Shaping a minibinder against a LuxR-type helix-turn-helix domain

An arginine stands on a helix at this site, its positive charge set beside two valines and a nearby glycine-containing loop. The target is an HTH luxR-type domain-containing protein from Actinomycetota, possibly just one domain of it, and the binder is a 76-residue minibinder. Every structure and binding outcome here is predicted rather than measured.

Target: MSATQGEILRMIADGLSNAAIARERGVTLRAAEALIQRTFSALGVKGDPDLNSRVIAVRLWQQGKVVVR

Starting binder: SPREIARVEGRAYLGYLQDRVSPEGARAIREYIRAARSASPEEVRRLFSRFLRDNASYFSPEQIAELRRIHSLGYN

Predicted complex (target, then binder):
């Protein structure tokens, strides 16, 4: 996955909300949610930024099962 | 390690909750995350207990139960 997608995962792992991620990136909430959805899809997780997807994504990332290209 | 994974999962859940609670609840969550970032595991246990005691009214019983469960996996 991209460097941007890795940064998204780091922010989620740091406890940022979707709104906080939007502010950090200077984008709308809708745009941030789309970016998060693409990040989850790149990991093979359901692309919906619901609770289960966030938890699964950070688990995979923390376990070292994610490759940033 | 399973504990470190649970700690990250707990922060992710707290991030998720910030969009689902009142502005006051979201602020309390952010303050807890900030304080816990630089704290030892022993200090986090105290901070978490205080956080729930002082802020329980912002959360549903189901949210409280999930917070306790994840915290236990990471710190107990």

1. Does p.Arg11Lys with p.Arg20His weaken or strengthen the grip? Binder Arg11 hydrogen-bonds to the backbone of target Ala13 and rests against target Asp14; binder Arg20 makes no lasting contact. Result: the predicted grip strengthens, and this variant becomes the running best. Lys11 keeps Asp14 without the hydrogen bond, His20 stays off the target, and binder Asp19 settles against target Ser17 and Asn18. Neither replacement can be credited alone.

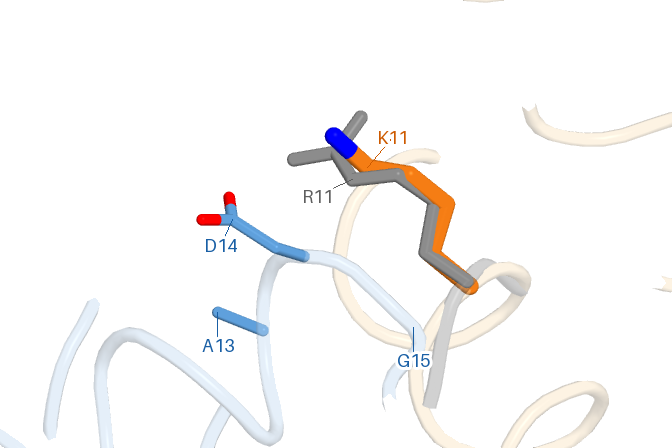
Binder p.Arg11Lys, with the old side chain gray, the new one orange, and target Ala13, Asp14 and Gly15 blue. These views use one predicted model apiece and draw its polar contacts as dashes; the text counts only contacts that most of the models share.

2. What is the verdict on p.Val8Ala with p.Gly15Asp? Binder Val8 sits against target Ala13 and Val58, while the binder's Gly15 grazes target Gly15, Leu16, Ser17 and Arg54. Result: unfavorable, with far weaker predicted binding. No reliable pose emerges. Lost hydrophobic contact or crowding by the aspartate could be responsible.

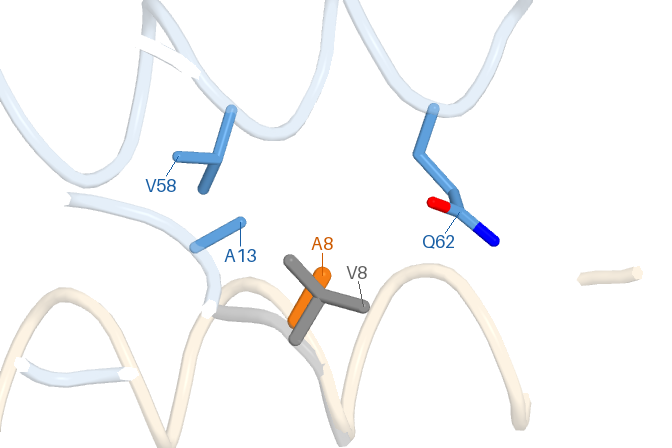
Binder p.Val8Ala, laid onto the earlier pose, with target Ala13, Val58 and Gln62.

3. Suppose we introduce p.Lys11Arg, where the binder's lysine touches target Asp14: what happens to binding? Result: predicted binding stays about level, so Lys11 remains. Arginine restores the hydrogen bond to target Ala13, apparently for little benefit. This hints that binder His20 mattered in the first variant, though its contacts do not explain how.

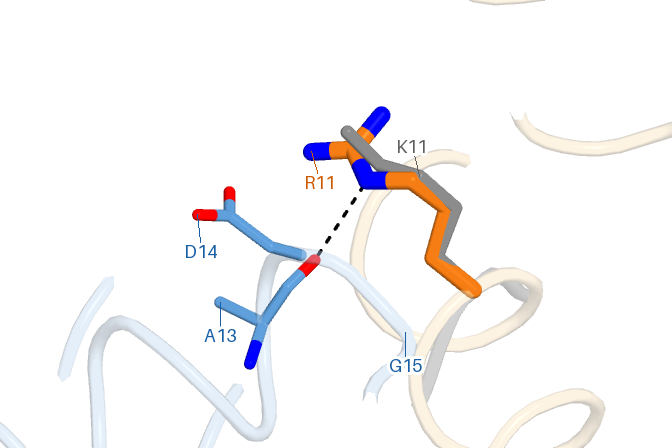
Binder p.Lys11Arg with target Ala13, Asp14 and Gly15.

4. Does p.Glu9Lys with p.Ile33Thr loosen or tighten the grip? Binder Glu9 lies against target Val55 and forms a salt bridge with Arg59, the site's helical arginine. Binder Ile33, on the second helix, covers target Gly15. Result: the predicted grip loosens greatly. The binder has no dependable placement; charge repulsion is plausible, but threonine may contribute.

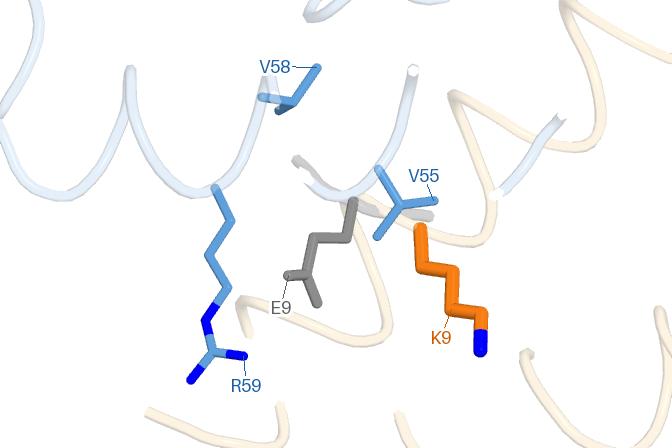
Binder p.Glu9Lys with target Val55, Val58 and Arg59.

5. How should we judge p.Ile5Leu, p.Val8Ile and p.Glu66Gln together? Binder Ile5 meets target Arg59, Gln62 and Gln63, binder Val8 meets target Ala13 and Val58, and binder Glu66 has no steady partner. Result: favorable, with stronger predicted binding; all three enter the running best. Leu5 keeps Arg59 and Gln62, Ile8 adds Gln62, and Gln66 brushes target Asp50. Fuller hydrophobic packing may explain the shared gain.

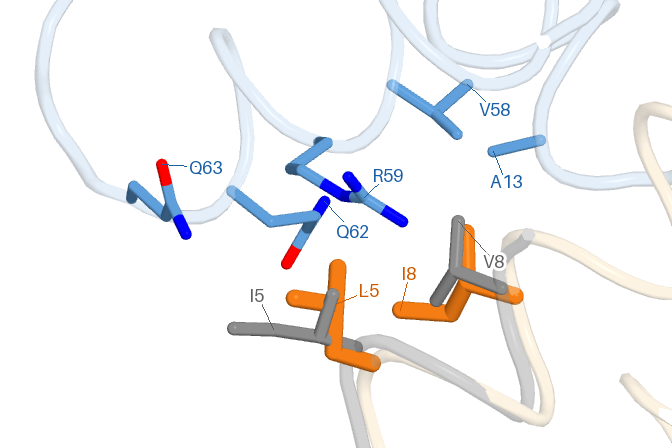
Binder p.Ile5Leu and p.Val8Ile with target Ala13, Val58, Arg59, Gln62 and Gln63.

6. What happens with p.Glu9Lys alone? Binder Glu9 now touches target Val55 and Val58 and still pairs with Arg59. Result: predicted binding falls sharply. With no reliable pose, lysine is damaging by itself, probably because it brings positive charge toward the target's arginine.

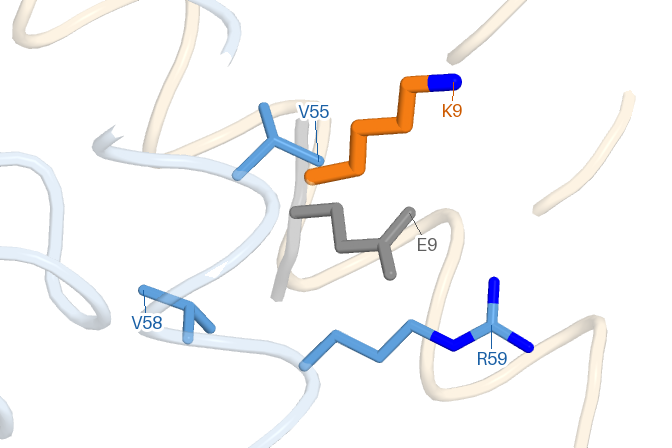
Binder p.Glu9Lys beside target Val55, Val58 and Arg59.

7. Does p.Glu9Gln, at that same salt-bridging glutamate, weaken or strengthen the grip? Result: the modelled grip strengthens, and Gln9 joins the running best. It keeps both target valines and hydrogen-bonds to the Val55 backbone, while the backbone of binder Ala12 bonds to target Arg54. A neutral amide can donate a hydrogen bond where a carboxylate cannot, which seems to outweigh the lost salt bridge.

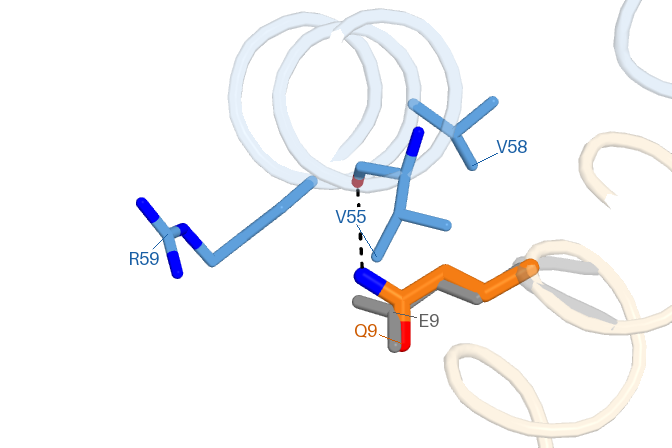
Binder p.Glu9Gln with target Val55, Val58 and Arg59.

8. What is the verdict on p.Gln9Glu with p.Asp19Pro? Binder Gln9 holds target Val55 and Val58; binder Asp19 touches target Ser17 and bonds to the Asn18 backbone. Result: unfavorable, with much weaker computed binding. No convincing pose remains. Since earlier designs dock with glutamate, suspicion falls on proline, which lacks a backbone amide hydrogen and can disrupt a helix.

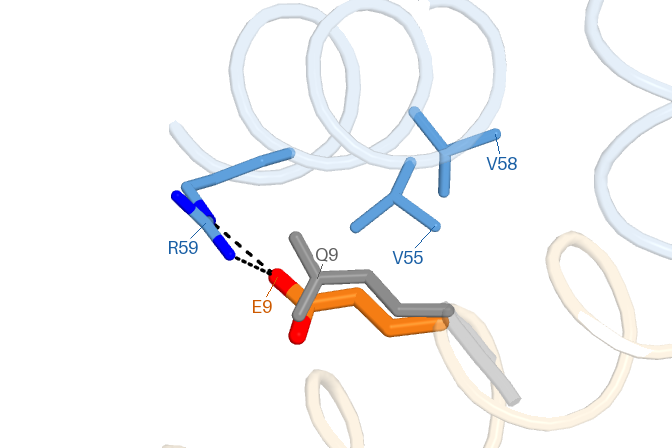
Binder p.Gln9Glu with target Val55, Val58 and Arg59.

9. What follows if we introduce p.Ala12Tyr? Binder Ala12 nestles against target Ile12, its backbone bonded to target Arg54. Result: predicted binding drops steeply. The binder finds no settled position, suggesting that an aromatic ring cannot fit where its helix approaches so closely.

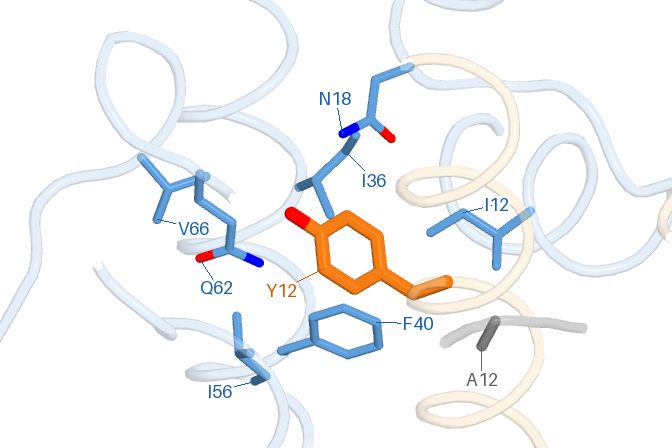
Binder p.Ala12Tyr with target residues including Ile12, Asn18, Ile36 and Phe40.

10. Is the grip weaker or stronger with p.Ile33Arg, replacing the binder isoleucine that covers target Gly15? Result: weaker, in the prediction. Arg33 keeps that contact and bonds to the glycine's backbone, but binder Gln18 loses its own bond there, and binder Lys11 leaves target Asp14. The new hydrogen bond seems to displace more than it supplies.

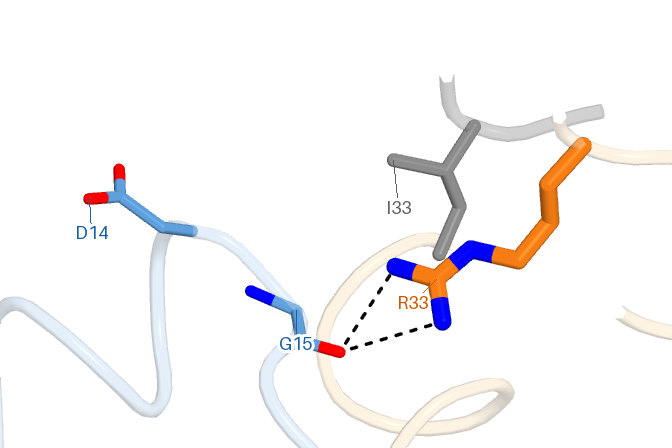
Binder p.Ile33Arg with target Asp14 and Gly15.

11. How should we judge p.Tyr13Ser, given that binder Tyr13 lies across target Asn52 and Val55? Result: unfavorable, with far weaker predicted binding. Ser13 touches target Leu51 instead, and binder Tyr16 shifts from target Asn52 to Asp50 and Leu51. Serine probably cannot replace the ring's broad packing surface.

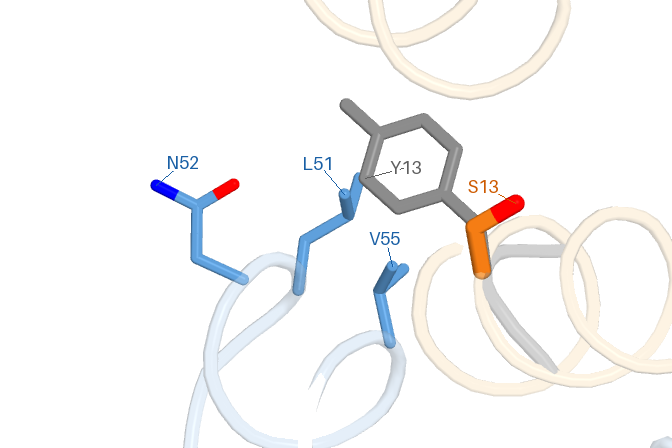
Binder p.Tyr13Ser with target Leu51, Asn52 and Val55.

12. What happens on combining p.Ile8Leu, p.Ala12Met and p.Ile33Leu? Binder Ile8 contacts target Ala13 and Val58, while binder Ala12 and Ile33 meet target Ile12 and Gly15 respectively. Result: expected binding decreases greatly. No trustworthy pose appears. Methionine may crowd position 12, as tyrosine seems to, although either leucine could also hurt.

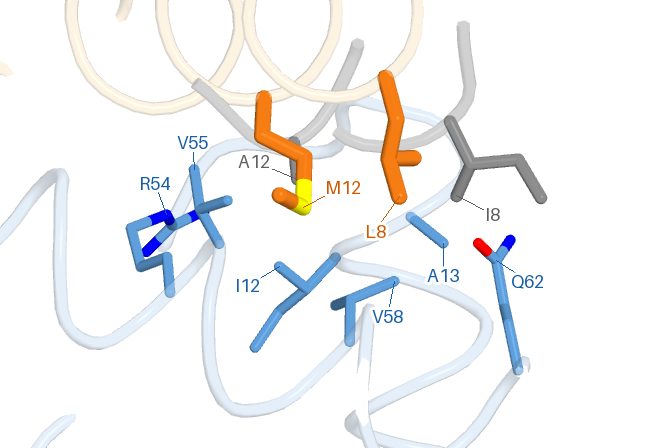
Binder p.Ala12Met and p.Ile8Leu with target residues including Ile12, Ala13, Arg54 and Val58.

13. Does p.Gly10Leu with p.Lys11Arg loosen or tighten the grip? Binder Gly10 has no regular partner, and Lys11 touches target Asp14. Result: neither; the predicted grip is essentially unchanged, and the running best stands. Leu10 stays clear of the target. Binder Arg11 and Arg37 bond to the backbones of target Ala13 and Asp14 respectively, perhaps merely replacing bonds to water.

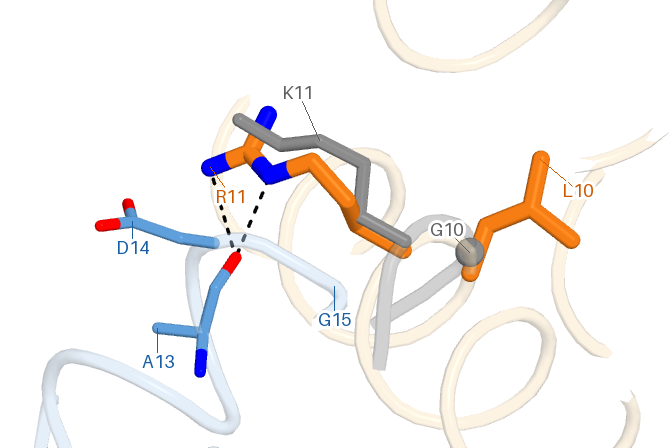
Binder p.Lys11Arg and p.Gly10Leu with target Ala13, Asp14 and Gly15.

14. What is the verdict on p.Leu5Met, p.Lys11Arg and p.Gln18Ser? Binder Leu5 leans on target Val58, Arg59 and Gln62, and Lys11 on target Asp14; binder Gln18 bonds to target Gly15 and touches Ser17. Result: unfavorable, with much weaker modelled binding. Met5 trades Val58 for Gln63, Ser18 only skims Ser17, and the hydrogen bonds to target Val55 and Arg54 vanish. Arg11 is tolerated elsewhere, so methionine or the short serine is the likelier cause.

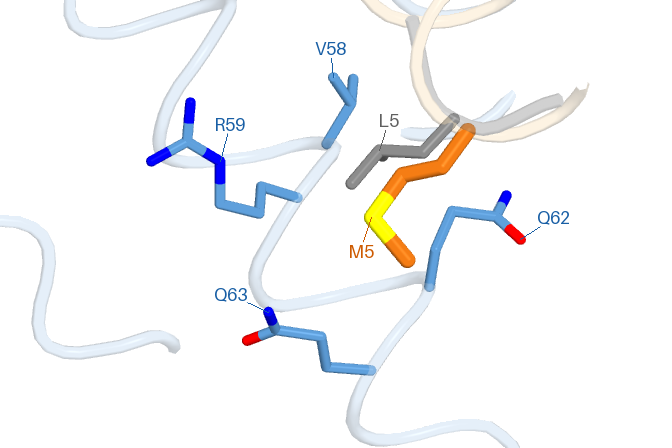
Binder p.Leu5Met with target Val58, Arg59, Gln62 and Gln63.

15. Suppose we make p.Ile8Val, p.Lys11Tyr and p.Gln66Glu: how does binding respond? Binder Ile8 meets target Ala13 and Val58, Lys11 meets target Asp14, and Gln66 grazes target Asp50. Result: predicted binding decreases markedly. Val8 still packs, but Tyr11 makes only glancing contacts, and binder Gln9 loses its bond to target Val55. The helix may be reseated, with no single replacement clearly responsible.

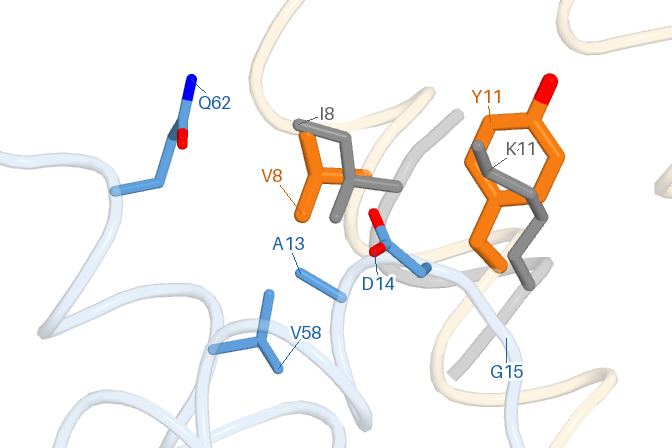
Binder p.Ile8Val and p.Lys11Tyr with target Ala13, Asp14, Gly15, Val58 and Gln62.

16. Do p.Gln9Arg, p.Lys11Val and p.Tyr13Leu weaken or strengthen the grip? Binder Gln9 engages target Val55 and Val58, Lys11 target Asp14, and Tyr13 target Asn52 and Val55. Result: the computed grip weakens greatly. Arg9 touches Val55 without the hydrogen bond, Val11 moves to target Ala13 and Val58, and Leu13 to target Leu51. Positive charge at position 9 and the missing ring are both plausible causes.

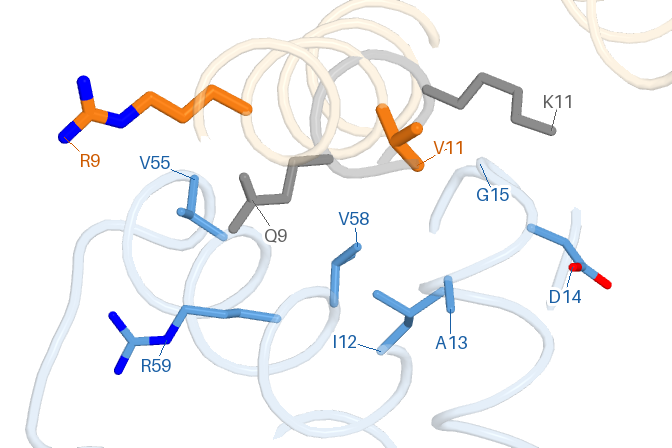
Binder p.Lys11Val and p.Gln9Arg with target residues including Ala13, Val55, Val58 and Arg59.

17. How should we judge p.Lys11Arg with p.Tyr58Lys? Binder Lys11 rests on target Asp14, while binder Tyr58, on the third helix, makes no lasting contact. Result: indifferent, with no real predicted change, so neither is kept. Arg11 again bonds to target Ala13 without evident benefit, and Lys58 stays outside the interface.

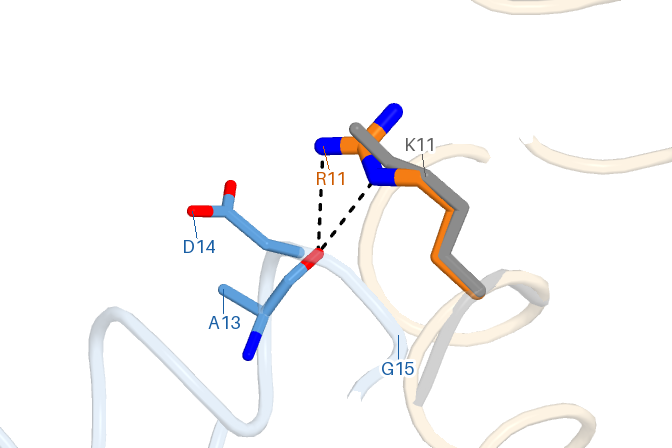
Binder p.Lys11Arg beside target Ala13, Asp14 and Gly15.

The best design overall is variant 7, which carries p.Ile5Leu, p.Val8Ile, p.Glu9Gln, p.Arg11Lys, p.Arg20His and p.Glu66Gln and is predicted to bind far better than the start.

Final binder: SPRELARIQGKAYLGYLQDHVSPEGARAIREYIRAARSASPEEVRRLFSRFLRDNASYFSPEQIAQLRRIHSLGYN

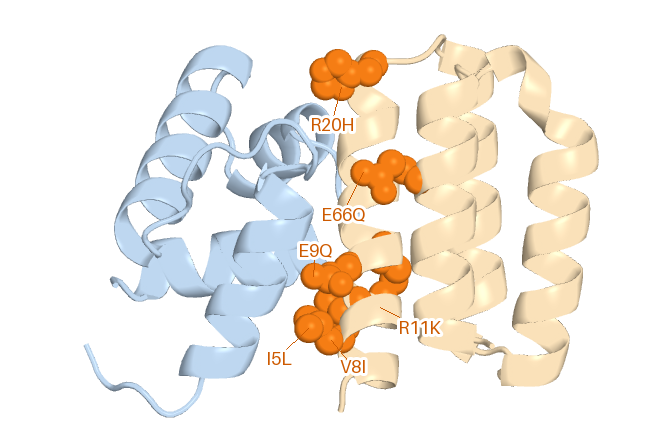
The final complex, with the target pale blue, the binder pale orange, and side chains that differ from the start as orange spheres.

What, then, does this target want? The predictions favor an interface carried by the binder's first helix. Hydrophobic Leu5 and Ile8, though never tested singly, cover the patch around target Val58. Position 9 does best with neutral glutamine bonding to the target's Val55 backbone, position 12 with small alanine, and position 13 with a tyrosine ring over target Asn52 and Val55. Lysine and arginine serve about equally at position 11. Along the target's stretch from Gly15 to Asn18, the favored design keeps the hydrogen bonds of binder Gln18 and Asp19 and the nonpolar cover of binder Ile33.

The predictions disfavor positive charge at binder position 9, bulk at 12, loss of the ring at 13 and arginine at 33. Aspartate at 15, serine at 18 and proline at 19 are suspect on the weaker evidence of combined replacements. An added hydrogen bond is best judged by what happens to the contacts around it.